Design review: a minibinder against a DUF1826 domain-containing protein

A tryptophan on one of the target's strands marked this site, alongside a proline-containing loop and helices bearing both nonpolar and acidic side chains. The target was a DUF1826 domain-containing protein from Alphaproteobacteria, or possibly one domain of it, and the binder had 66 residues. Nothing was measured experimentally: all structures and outcomes were computational predictions.

Target sequence: MNVVDFPARGEACSVLQARDASALPGIKQPGVAAAIWQRDPAPEFANWISGLPPEKLPKLRSLVGVDALEGCIQAACSLAGTPAGPERDMLAGDIAALGFLMSEIMETPLLHVRLEVVTTNACRRFHVDNMTARLLCTYLGAGTQLAQPGAEAAPLSVSSGSAVLLRGRRWPGKEQTALLHRSPPIEGTGETRFLAVIDPAMDHEPQETLH

Starting binder sequence: MKKRTKLYVLENIDEDGNLIPIVFETITNLEDPSDTEDYVIVYDEDGEIIKAWKLEGGLLRQIYRR

This is the structural model for those sequences.
Amino acid sequence: MNVVDFPARGEACSVLQARDASALPGIKQPGVAAAIWQRDPAPEFANWISGLPPEKLPKLRSLVGVDALEGCIQAACSLAGTPAGPERDMLAGDIAALGFLMSEIMETPLLHVRLEVVTTNACRRFHVDNMTARLLCTYLGAGTQLAQPGAEAAPLSVSSGSAVLLRGRRWPGKEQTALLHRSPPIEGTGETRFLAVIDPAMDHEPQETLH
Amino acid sequence: MKKRTKLYVLENIDEDGNLIPIVFETITNLEDPSDTEDYVIVYDEDGEIIKAWKLEGGLLRQIYRR
């Protein structure tokens, strides 16, 4: 005798992919744990960013209002010595645009934004973040890996340049997020990975810098 | 020119608890599949554009702000 039936669709594990920005608000659809906006940055941008020494890539970890984000990214670029020009403007503008879309989707004007340069990343375990949601975009190097529980040996890689919006454990409602993700294991490969991470500010401690 | 337009409506909530629809519009050129210059346009509840971007070289460049 079976004593307990699990509710149908008690877990969110679906990956929604599209080649336009409408993918991202799809994160709100039932069962969707990840939404991928598939994008292919032009070779001119890809060549420009891959040609930078890692120390000239911008770093940022700040609480920032969505309208101030582009300026904060440009300032981080200036501090790191990122060469001025159209590709730098493309980088800063794209991150700020993703920040605006995130702010509208998550209904928050305040974001926690990180720009990270990764060269020695050890292999990380697949996990679900303890937050409401997270948007990631890798601009250089290997992108985020996604996996169904029990199928971690066959991950889906999010391509460089694509934006991915992930549900976390604190996503509102009754669905529990089951889809796993991790940073790709690149330690020892000689690769540099550069990415933006955009979170709603309510998922972070108020001690973070605000711009 | 043949274009595919998609609309997605977000139901955001203002400070008074009222629903505000925000409309995302994306426009794709169907006559030239090699044309990767799409647009993302966001409208307010009155149908006025508040922000717009062009997808230029695979990334967003802002082309309008109210």

The starting binder met the target with five strands. Its Tyr8 and Phe24 lay against target Pro25, its Val42 and Trp53 against target Phe100, and its Leu55 and Leu60 against the target tryptophan, Trp37. Each design was made from, and compared with, the best one so far, called the working design.

1. Arginine in place of Leu59, on the binder's fifth strand, was predicted to render the binder far less sticky toward the target. The leucine had nestled among target Pro41, Phe45, Met90 and Asp94, and the mutant could not be placed reliably. This largely nonpolar pocket probably could not accommodate a long, charged side chain, even with an aspartate nearby.

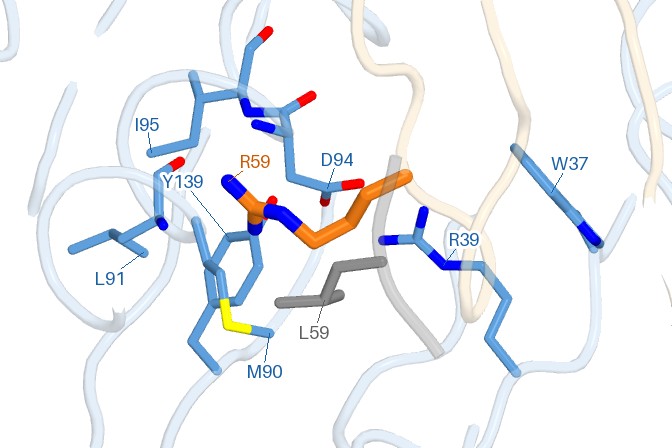
Arginine (orange) in place of binder Leu59 (gray), laid onto the earlier design's pose, with target residues including Met90, Asp94 and Tyr139 in blue. Throughout, dashed lines are the polar contacts of just the one model drawn; some don't hold up in repeat predictions, and the text doesn't count them.

2. Histidine in place of Leu60, the next binder residue, came out far worse than the working design in the prediction. The leucine had rested on target Trp37 and Ala97 while its backbone hydrogen-bonded to target Asp94. No dependable binding arrangement emerged with histidine, whose flat, polar ring presumably suited that surface poorly.

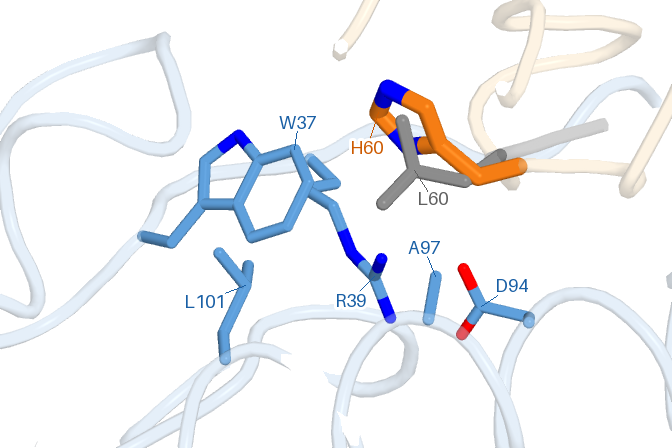
Histidine in place of binder Leu60, near target Trp37, Asp94 and Ala97.

3. With leucine in place of Asp38, alanine in place of Glu56 and lysine in place of Leu60, predicted binding deteriorated sharply. Binder Asp38, on the third strand, had made no lasting contact, and Glu56, on the fourth, had only grazed target Met90. The mutant's position was uncertain. A charge beside target Trp37 and Ala97 was the likeliest cause, although the mutations were not separated.

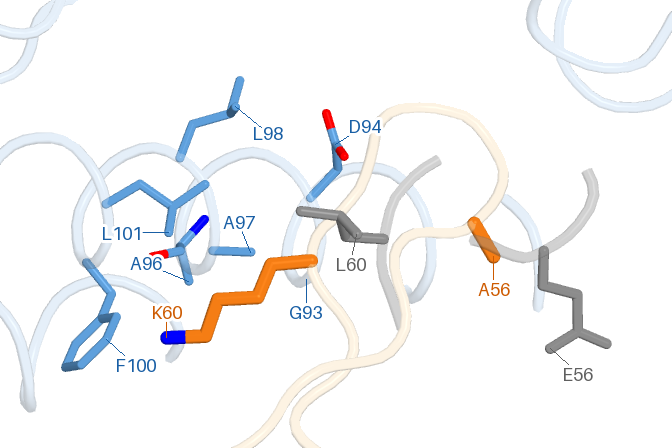
Lysine in place of binder Leu60 and alanine in place of Glu56, laid onto the earlier pose beside target Asp94, Ala97 and Leu101.

4. Isoleucine in place of Leu60 made the modelled binder far stickier, and this became the working design. It kept the leucine's contacts and backbone hydrogen bond and also packed against target Asp94, suggesting that branching nearer the backbone fitted well here. Elsewhere, binder Leu7 replaced Lys6 and Thr26 against target Asp20, at the cost of a salt bridge. Binder Phe24 gained target Ala21, and binder Asn12 lost target Glu107.

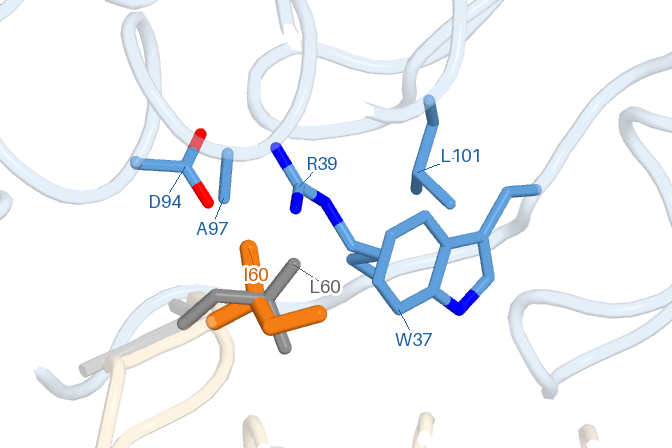
Isoleucine in place of binder Leu60, with target Trp37, Asp94 and Ala97.

5. Tyrosine in place of Phe24, phenylalanine in place of Leu55 and methionine in place of Leu59 were together predicted to be far worse than the working design. On the binder's second strand, Phe24 had covered target Ala21, Ser22, Pro25 and Leu101, whereas tyrosine lay only against target Asp20. Binder Phe55 still met target Trp37, and Met59 kept the leucine's pocket while reaching target Tyr139. The lost packing at position 24 offered a plausible explanation, but no mutation could be blamed individually.

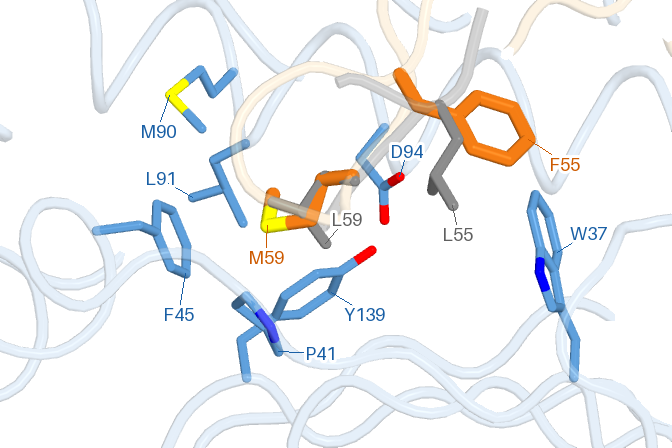
Methionine in place of binder Leu59 and phenylalanine in place of Leu55, with target Trp37, Phe45, Met90 and Tyr139.

6. With tyrosine in place of Leu55, on the binder's fourth strand, computed binding deteriorated greatly. The leucine had leaned on target Trp37, and the mutant found no convincing position on the target. The larger, hydroxyl-bearing ring may have been hard to fit while binder Ile60 lay against the same tryptophan.

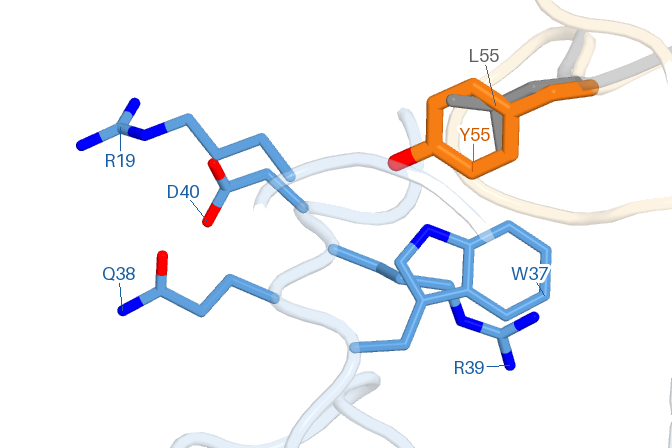
Tyrosine in place of binder Leu55, near target Trp37, Gln38 and Arg39.

7. Arginine in place of Thr26, on the second strand, rendered the binder stickier in the prediction and was carried forward. Threonine had held no consistent contact in the working design, and arginine only brushed target Arg19 and Asp20. Binder Tyr8 gained target Ser22, while binder Leu55 loosened from target Trp37. Attraction to the aspartate may have helped, but such light contacts did not fully explain the gain.

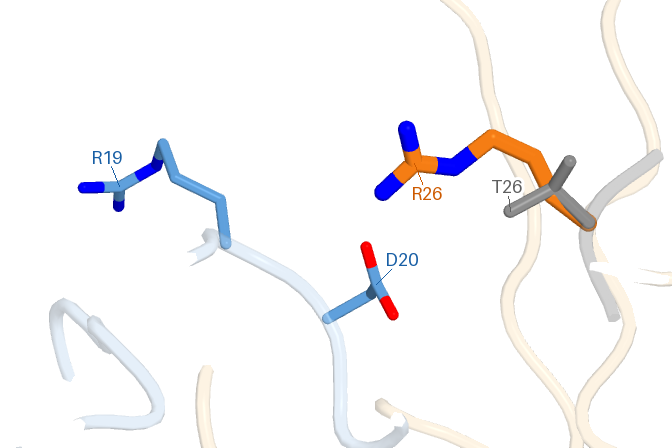
Arginine in place of binder Thr26, beside target Arg19 and Asp20.

8. Phenylalanine in place of Pro21, tyrosine in place of Leu55 and leucine in place of Ile60 gave a better prediction, and all three entered the working design. Binder position 21, on the second strand, had no steady partner before or after. Binder Tyr55 lay against target Trp37 and Arg39, where leucine had only skimmed the tryptophan. Binder Leu60 gave up packing on target Asp94 but kept the backbone hydrogen bond. Binder Arg26 formed a salt bridge with target Asp20, and binder Ile22 and Trp53 gained target Phe100 and Ala97, respectively. Tyrosine alone had fared badly and isoleucine had earlier beaten leucine, so these positions probably depended on one another, and none could take sole credit.

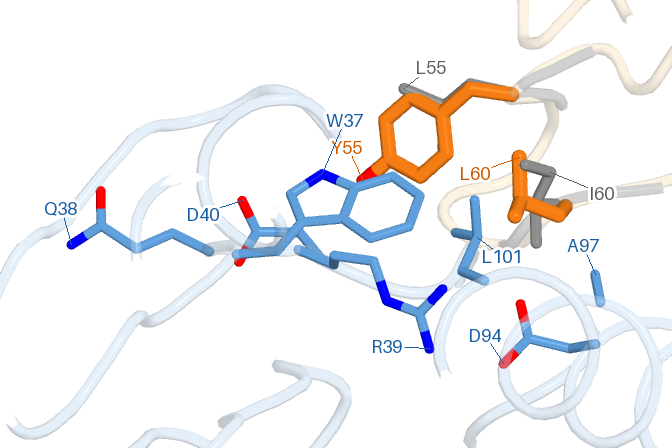
Leucine in place of binder Ile60 and tyrosine in place of Leu55, with target Trp37, Arg39, Asp94 and Ala97.

9. With alanine in place of Val40, valine in place of Tyr55 and lysine in place of Leu60, predicted binding fell steeply. Binder Val40, on the third strand, had scarcely reached target Ala21 and Leu101, while the other two residues had both met target Trp37. No trustworthy complex resulted. As in design 3, lysine on a nonpolar surface was the main suspect, though the two smaller side chains could have contributed.

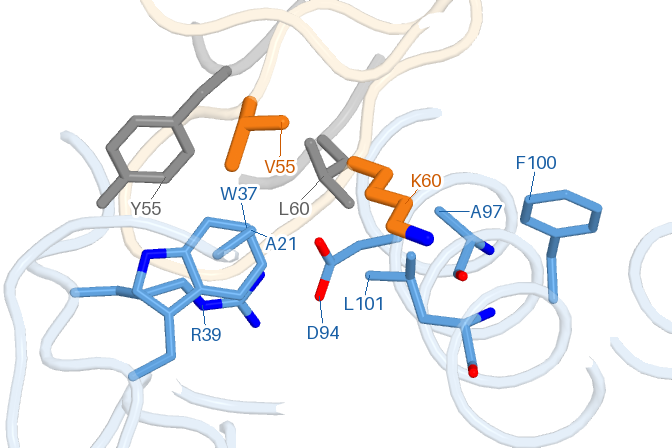
Lysine in place of binder Leu60 and valine in place of Tyr55, laid onto the earlier pose near target Trp37, Arg39 and Ala97.

10. Tyrosine in place of Gly57, in the loop between the fourth and fifth strands, left the modelled binder no more or less sticky and was not kept. The backbone hydrogen bond to target Ala42 survived, and the tyrosine added packing on that alanine. This link apparently did not need glycine's flexibility, and the extra contact brought no evident benefit.

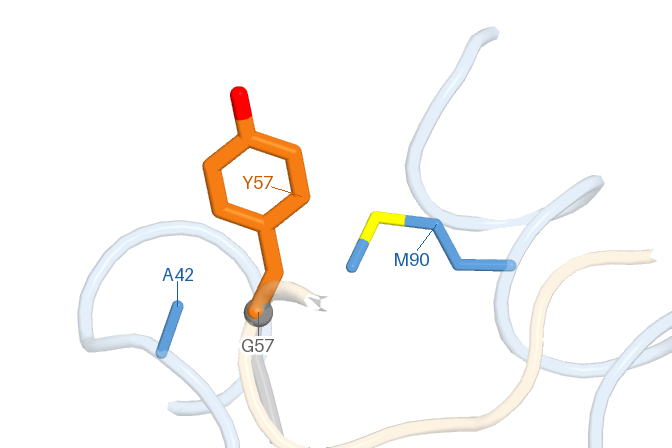
Tyrosine in place of binder Gly57, with target Ala42 and Met90.

11. Isoleucine in place of Tyr55 was computed to be about equivalent to the working design, which stayed as it was. Contact with target Trp37 remained, while that with target Arg39 disappeared. In this background, neither an aromatic ring nor the reach to the arginine seemed necessary.

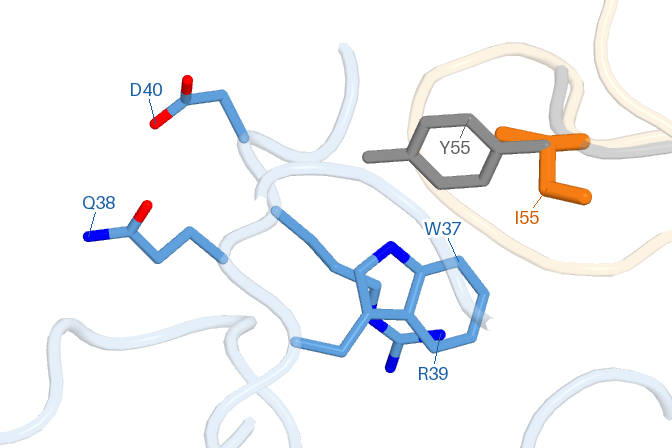
Isoleucine in place of binder Tyr55, near target Trp37 and Arg39.

12. With phenylalanine in place of Tyr55, predicted binding persisted essentially unchanged, and tyrosine was retained. The ring still lay against target Trp37 and Arg39. Because the mutation removed only a hydroxyl, that group probably contributed little.

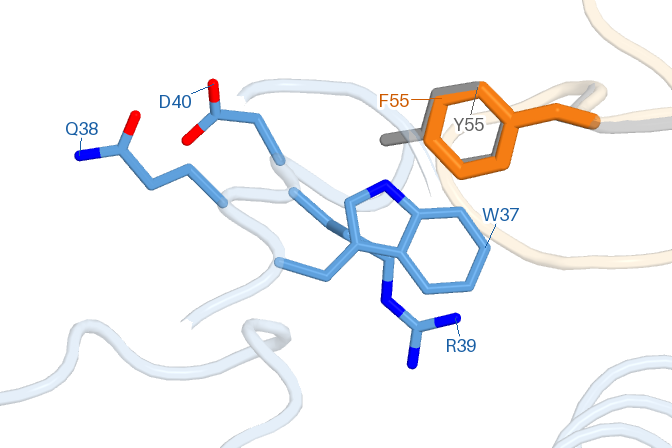
Phenylalanine in place of binder Tyr55, beside target Trp37 and Arg39.

13. Isoleucine in place of Phe24 left the binder about as sticky in the prediction and was not adopted. It kept target Ala21 and Ser22 but lost target Pro25 and Leu101, while binder Tyr8 picked up target Ser22. A smaller nonpolar side chain therefore seemed sufficient, which cautioned against attributing design 5 simply to reduced packing here.

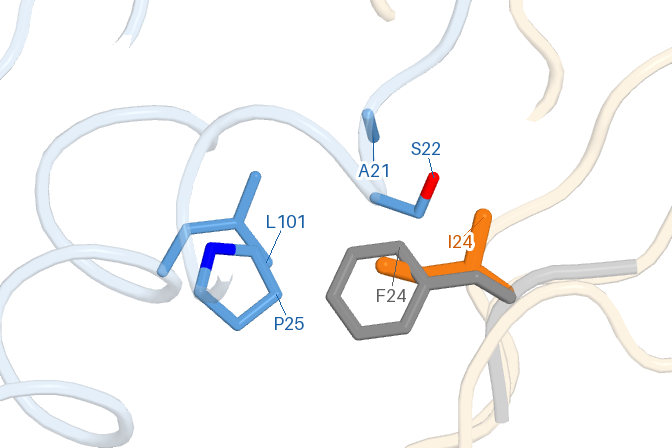
Isoleucine in place of binder Phe24, with target Ala21, Ser22, Pro25 and Leu101.

14. Glutamine in place of Tyr8, on the binder's first strand, was predicted to be roughly level with the working design and was set aside. Both side chains rested on target Pro25, and binder Leu10 shifted from target Ile105 to that proline. Glutamine's methylene groups, or this rearrangement, may have made up for the missing ring.

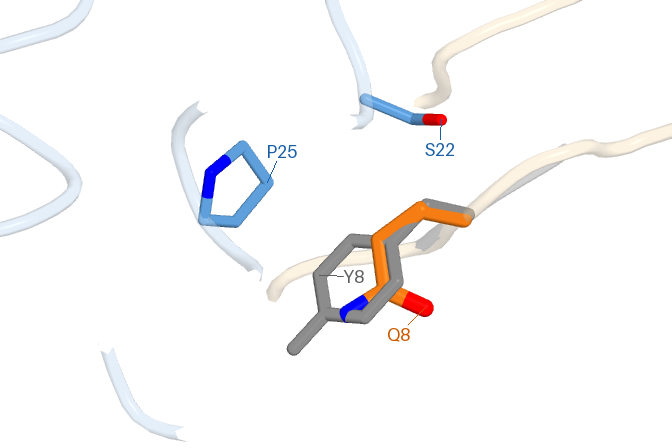
Glutamine in place of binder Tyr8, near target Ser22 and Pro25.

15. With asparagine in place of Glu15, in a binder loop, computed binding stayed much the same, and glutamate remained. The glutamate had leaned on target Pro109, which the shorter, neutral asparagine hardly reached. Neither the charge nor this contact appeared to matter much.

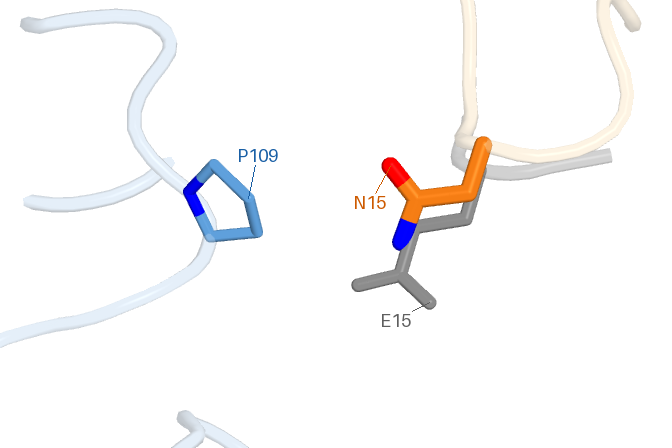
Asparagine in place of binder Glu15, beside target Pro109.

Design 8 was the best overall, with a confidently modelled interface and far better predicted binding than the start. It carried phenylalanine in place of Pro21, arginine in place of Thr26 and tyrosine in place of Leu55, with position 60 back at leucine.

Final binder sequence: MKKRTKLYVLENIDEDGNLIFIVFERITNLEDPSDTEDYVIVYDEDGEIIKAWKYEGGLLRQIYRR

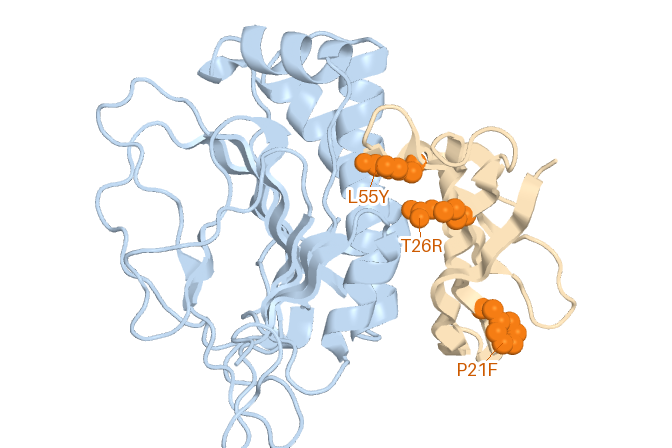
The whole final complex, with the target pale blue, the binder pale orange and the side chains that differ from the start as orange spheres.

The predictions favored aliphatic side chains on the binder's fifth strand: leucine at 59 among target Pro41, Phe45 and Met90, and leucine or isoleucine at 60, depending on the other mutations, against target Trp37 and Ala97. Backbone hydrogen bonds from binder positions 57 and 60 to target Ala42 and Asp94 accompanied this packing. Arginine was favored at binder position 26, opposite target Asp20. In the final background, tyrosine, phenylalanine and isoleucine served about equally at binder position 55, as did phenylalanine and isoleucine at 24, while 8, 15 and 57 each tolerated the one replacement tried. Binder Val42 and Trp53 covered target Phe100, and binder Lys51 paired with target Asp67, but none of these was varied.

The predictions disfavored arginine at binder position 59, histidine at 60 and both designs with lysine at 60, as well as the combination of Tyr24, Phe55 and Met59. They also disfavored tyrosine at 55 in the earlier binder carrying Pro21, Thr26 and Ile60, suggesting that the two side chains on target Trp37 were best judged together and in the context of the whole binder.